The target is a bacterial lactoylglutathione lyase-like protein.

Target sequence: MRLLTALLAAALIAGCASNERTAPMATVGLVKIPVTDLAKAAAFYRESLGLKEEFAVVEYGWAQYETGAVPLCLYVPGKGGGNGVPGHCDSVHLVVENAAAFHDEVAKRCKSPVGAVMKSDDGGVFFEIRDPDGNTIKVMQRGK

Starting nanobody, numbered sequentially along the chain: EVQLVESGGGLVQAGGSLRLSCVASGISIGDALMAWYRQPPGNERDWVATIVEEYAPYADSVKGRFTVSRDNAKNTLYLQMNSLEPEDTATYYCWDPNNVIWGQGTLVTVSS

Predicted starting complex, target first:
Amino acid sequence: MRLLTALLAAALIAGCASNERTAPMATVGLVKIPVTDLAKAAAFYRESLGLKEEFAVVEYGWAQYETGAVPLCLYVPGKGGGNGVPGHCDSVHLVVENAAAFHDEVAKRCKSPVGAVMKSDDGGVFFEIRDPDGNTIKVMQRGK
Amino acid sequence: EVQLVESGGGLVQAGGSLRLSCVASGISIGDALMAWYRQPPGNERDWVATIVEEYAPYADSVKGRFTVSRDNAKNTLYLQMNSLEPEDTATYYCWDPNNVIWGQGTLVTVSS
Repeated sequence: MRLLTALLAAALIAGCASNERTAPMATVGLVKIPVTDLAKAAAFYRESLGLKEEFAVVEYGWAQYETGAVPLCLYVPGKGGGNGVPGHCDSVHLVVENAAAFHDEVAKRCKSPVGAVMKSDDGGVFFEIRDPDGNTIKVMQRGK
Repeated sequence: EVQLVESGGGLVQAGGSLRLSCVASGISIGDALMAWYRQPPGNERDWVATIVEEYAPYADSVKGRFTVSRDNAKNTLYLQMNSLEPEDTATYYCWDPNNVIWGQGTLVTVSS
């Protein structure tokens, strides 16, 4: 939820004084998705997926979303944020409490096709959606 | 070694002003994206302001009262805080996403 943020700022200070044995040697600090048009991509993540936007700087090519433990970010390649290929990122999974309900809300807001709600053999519920560049977001229901 | 060191916090009366500094070492901050966050006592860290090139977005709660700027000759990021309110009481941190580094924080206490 906010574990990584708390670990970086508050929890690391508190954890240093305890008997805790296995603080991780590294943590994920952020995840980022390459996009071509920051304004269009930001609108998708903010409006279609309903993520809380912290900020977007369109002219610079960076946006940031409050997504629990680490921020989800958008960047335009070639501006210092990285060299990813827009449309080729499929590594981000969002976890929600009810995937079918979330799917229905996204489908109301999104003009683009939204993947059908699927069930895996172990009972997991998920769907996929493409952002404006074709990057894949998998939305998964939290396990019990 | 990249480090960010905040300073300029302290106790101030409501309505007063403070200017926070964040000195970077081990990198040149140039026009790179830098941000200020704050953590009120017993609460989660909140975004305050970002600066990148000449662009500077602000959280709604501080718009018109706070100004972010930088001085590249001093490799320093600033946060000018005016018209301070008790709700601005927090530890303030600077953030460099390119190096994924936070400063240690500087405490601001606003009394009525």

All structures and changes in binding described here are predicted, not measured.

When the replacement Gly30 to Glu is introduced into CDR1 of the starting nanobody, predicted binding improves. Neither residue makes a steady contact with the target. The one new contact lies elsewhere, between binder Pro57 and target Phe55, so the effect may be indirect, and the contacts at position 30 do not explain it. This mutant becomes the parent, the best design so far, on which further replacements are made.

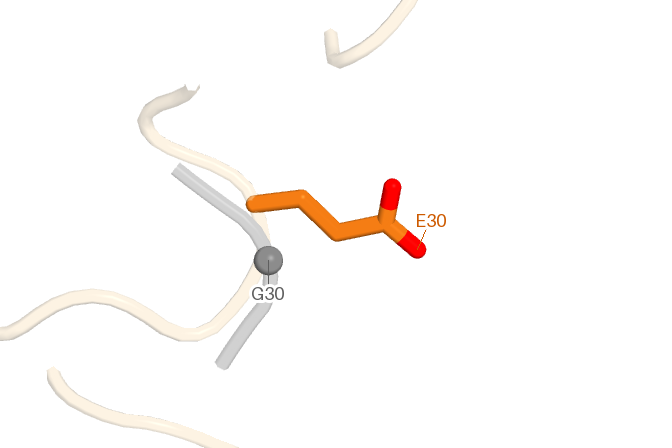
Gly30 to Glu, with the old residue in gray and the new in orange; target residues, otherwise blue, are too distant to be drawn. In every panel, a dashed line is a polar contact in that particular model; only those that persist from model to model count as bonds in the text.

Leu33 to Tyr, also in CDR1, brings a large decline in predicted affinity from the parent. Leucine rests against three aromatic target residues, Phe55, Tyr60 and Trp62, whereas the mutant cannot be placed on the target with confidence. A larger, rigid ring with a polar tip may fit this cluster less well than a compact aliphatic side chain. Leu33 stays.

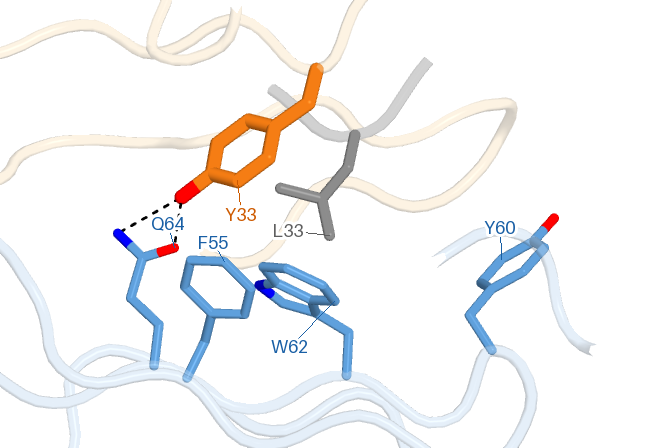
Leu33 to Tyr, with target Phe55, Tyr60, Trp62 and Gln64.

With Pro57 to Trp in CDR2, modelled binding moves sharply downward. The parent's proline lies against target Phe55 and Val57, but no reliable binding arrangement emerges with tryptophan. The indole is probably too bulky for the space, and the replacement is dropped.

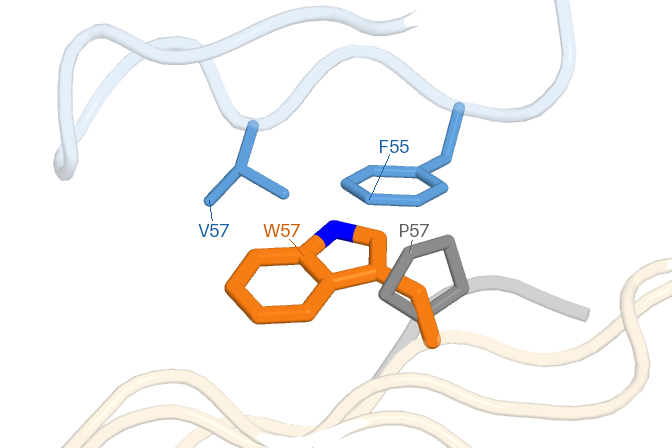
Binder Pro57 to Trp, with target Phe55 and Val57.

Given Pro57 to Val, the mutant is expected to surpass the parent in binding. The new valine touches the same target residues as proline, Phe55 and Val57. Since the partners are unchanged, the gain may come from a better fit of the branched side chain on this hydrophobic patch, or from freeing the backbone of proline's ring. Valine is carried forward.

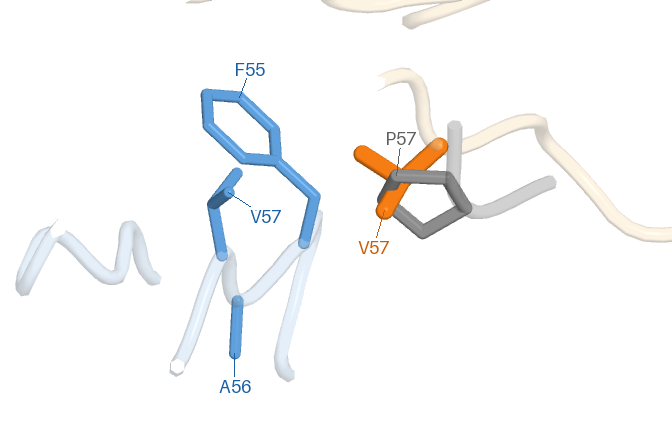
Binder Pro57 to Val, with target Phe55, Ala56 and Val57.

Against this new parent, Leu33 to Lys likely loses on binding. Leucine here contacts target Phe55 and Trp62, while lysine keeps Trp62 and trades Phe55 for Tyr60. Its methylene chain can lie along aromatic rings, but its charge gains no acidic partner and is plausibly costly to shield from water. The parent keeps Leu33.

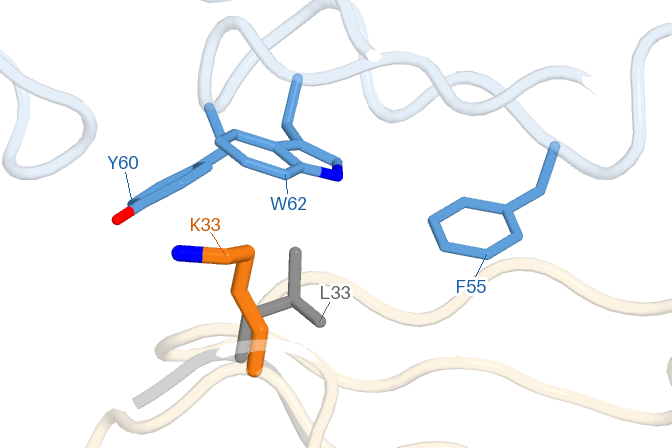
Leu33 to Lys, with target Phe55, Tyr60 and Trp62.

When binder Val57 is changed to Ala, predicted binding declines steeply. Valine packs against target Phe55 and Val57, whereas alanine only grazes target Ala56 and Val57. Nearby, binder Tyr55 also loses its contact with target Val57. A lone methyl group seems too small to fill a site for which tryptophan seems too large, and valine is retained.

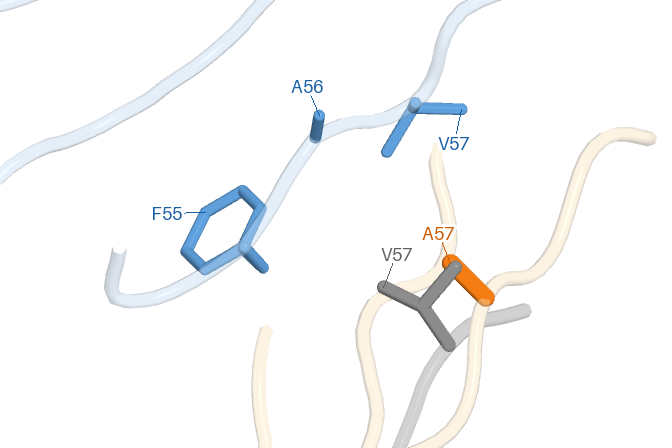
Binder Val57 to Ala, with target Phe55, Ala56 and Val57.

For Tyr55 to Arg in CDR2, predicted affinity is far below the parent's. The tyrosine lies across target Val57 and Glu59. Arginine instead forms a salt bridge with Glu59, and the nanobody shifts on the target. Binder Leu33 now reaches target Tyr60, and binder Trp95 meets target Leu30 and hydrogen bonds to Gln64. CDR2, however, gives up the packing of its Val52 on target Val57, its Glu53 on target Tyr60 and its Val57 on target Phe55. The charge pair and the other new contacts apparently do not repay that loss, and Tyr55 stays.

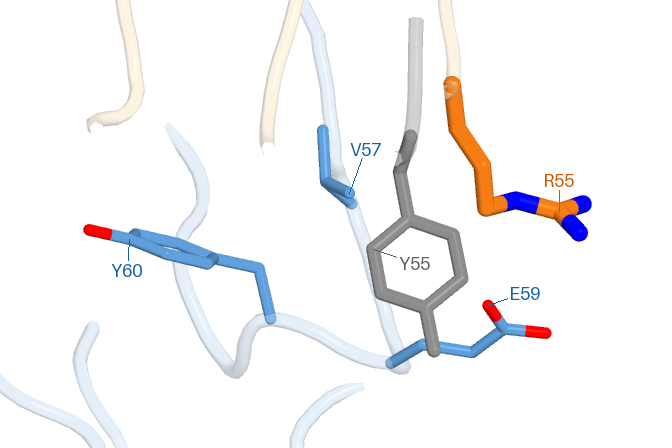
Tyr55 to Arg, with target Val57, Glu59 and Tyr60.

After binder Val57 to Phe, computed binding falls far below that of the parent. Valine's contacts with target Phe55 and Val57 give way to a complex with no dependable geometry. Together with the tryptophan and alanine mutants, this suggests that hydrophobicity alone is not enough and that the site accepts only a narrow range of sizes. Valine remains.

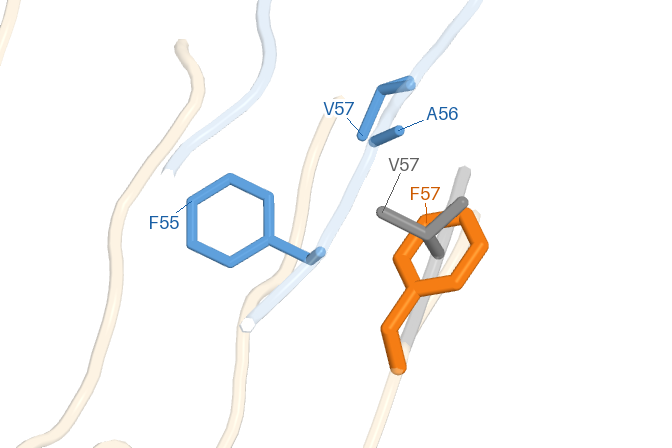
Binder Val57 to Phe, with target Phe55, Ala56 and Val57.

Given Trp95 to Gln in CDR3, the mutant is expected to bind about as well as the parent. Tryptophan leans on target Gln64, while glutamine has no lasting contact with the target. That packing therefore appears to contribute little, despite the size of the ring. With no clear gain, the parent is unchanged.

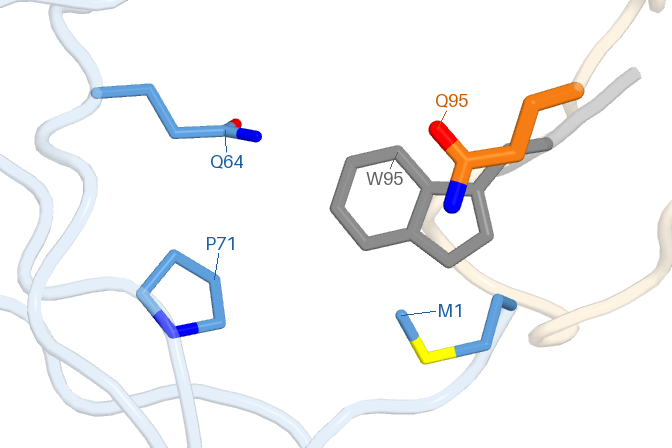
Trp95 to Gln, with target Met1, Gln64 and Pro71.

Against the parent, Val52 to Asp in CDR2 is predicted to lose heavily on binding. The valine sits against target Val57 and Tyr60, and with aspartate the nanobody's placement becomes uncertain. A short, strongly hydrated carboxylate is probably a poor match for this largely nonpolar surface. Val52 is kept.

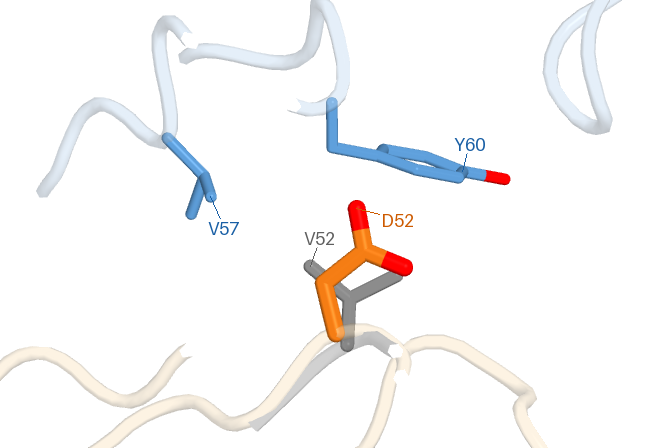
Val52 to Asp, with the mutant laid onto the parent's pose beside target Val57 and Tyr60.

When Leu33 to Tyr is introduced again, now into the parent carrying Val57, predicted binding declines greatly. Tyrosine preserves leucine's contacts with target Phe55 and Trp62 and adds a hydrogen bond to target Gln64. The contacts thus do not explain the loss, and they show that an added hydrogen bond need not signal a better design. Leucine stays.

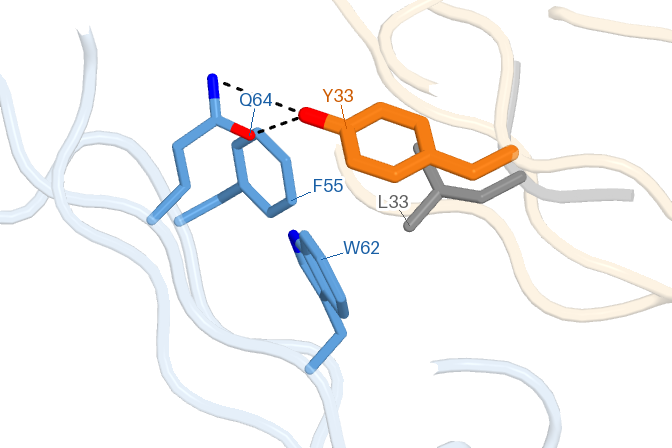
Leu33 to Tyr, with target Phe55, Trp62 and Gln64.

Pro97 to Ile, in CDR3, gives an improvement in predicted affinity over the parent. Proline only brushes target Leu30, whereas isoleucine packs against both Leu30 and Trp62. The longer, branched side chain presumably covers hydrophobic surface that proline cannot reach. Ile97 joins the parent.

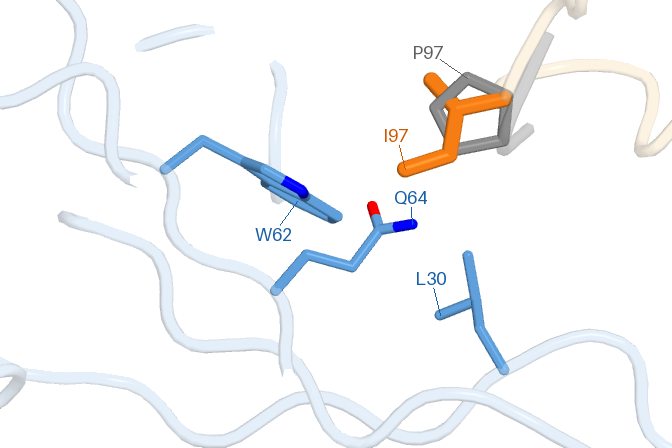
Pro97 to Ile, with target Leu30, Trp62 and Gln64.

With Thr50 to Asp in CDR2, modelled binding drops sharply. Threonine rests on target Phe55, and the mutant has no well-defined position on the target. As at binder position 52, the likely cause is a negative charge placed against a nonpolar side chain, here with the loss of threonine's methyl group. Thr50 is retained.

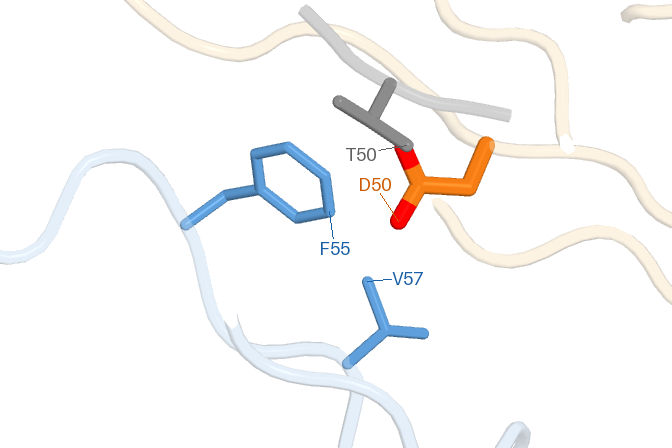
Thr50 to Asp, with target Phe55 and Val57.

Given Leu33 to Tyr in the parent that now includes Ile97, the mutant is expected to fall far short in binding. Leucine contacts target Phe55 and Trp62. Tyrosine keeps Trp62, leaves Phe55, and both packs against and hydrogen bonds to target Tyr60, while the nanobody changes position. Tyrosine has now fared badly in three backgrounds, which suggests a poor fit at this site whatever polar contacts it makes. Leu33 is kept.

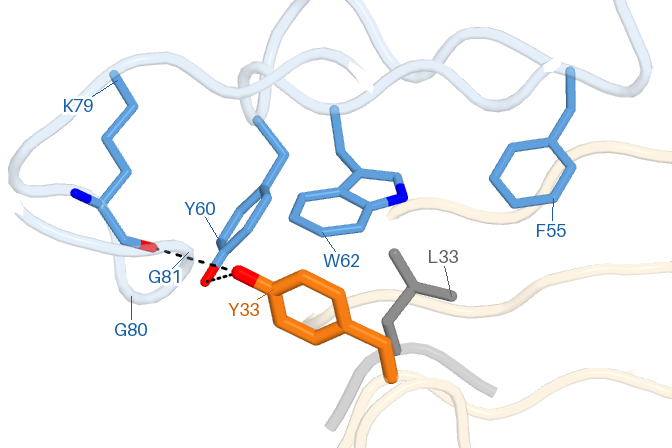
Leu33 to Tyr, with target Phe55, Tyr60, Trp62 and Lys79 through Gly81.

Against the parent, Asn98 to Leu in CDR3 likely wins on binding. Asparagine has no stable target contact, whereas leucine settles against target Trp62 and the loop residue Gly81. The surrounding contacts rearrange: binder Ile97 moves from target Leu30 to Phe55, binder Leu33 leaves target Phe55, and binder Tyr55 loses a contact with target Tyr60. The added nonpolar cover around Trp62 plausibly outweighs these losses. Leu98 is carried forward.

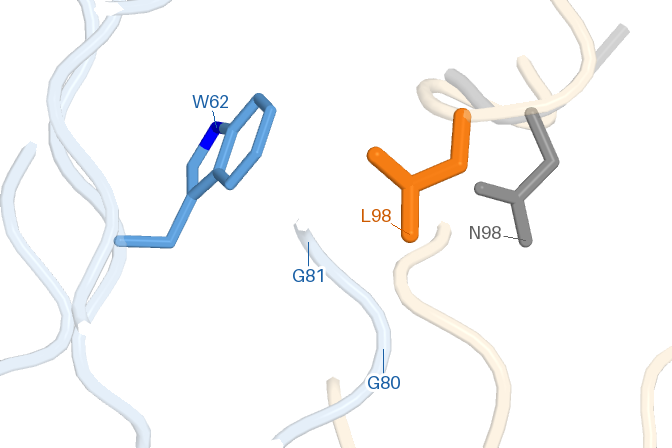
Asn98 to Leu, with target Trp62, Gly80 and Gly81.

The best design overall combines Gly30 to Glu, Pro57 to Val, Pro97 to Ile and Asn98 to Leu. It is predicted to bind far better than the starting nanobody, and its interface is modelled with confidence.

Final sequence: EVQLVESGGGLVQAGGSLRLSCVASGISIEDALMAWYRQPPGNERDWVATIVEEYAVYADSVKGRFTVSRDNAKNTLYLQMNSLEPEDTATYYCWDILNVIWGQGTLVTVSS

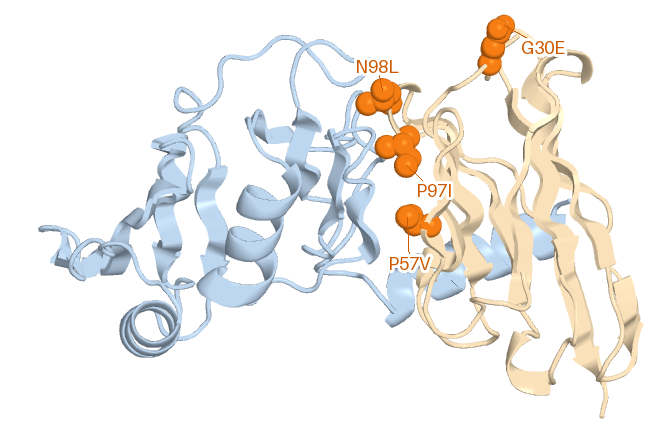
The final complex, with the target in pale blue, the nanobody in pale orange and the side chains that differ from the start as orange spheres.

The predictions favor a binder that covers the target's hydrophobic strand residues Phe55, Val57 and Trp62, and the adjoining loop residue Tyr60, mainly with uncharged side chains of moderate size. In CDR2, Thr50, Val52 and Val57 serve this purpose, with Tyr55 spanning target Val57 and Glu59, and Glu53 lying against target Tyr60. Binder position 57 appears especially sensitive to size, with valine preferred to proline, alanine and the aromatic residues tried. Leu33 in CDR1 and the aliphatic Ile97 and Leu98 in CDR3 gather around target Trp62. In the framework, Tyr37 hydrogen bonds to target Glu54 and Gln64, and Trp47 covers target Glu54 and Phe55, while CDR3 Val100 meets target Gly29 and Leu30. These three binder positions and Glu53 are not varied, so their preferences are untested. Glu30 is favored without a steady contact, and position 95 tolerates glutamine.

The predictions disfavor aspartate at binder positions 50 and 52, lysine or tyrosine at 33, a very small or aromatic side chain at 57, and arginine at 55. On this surface they favor well-fitted nonpolar packing over a new hydrogen bond or salt bridge gained by replacing a residue that already packs well.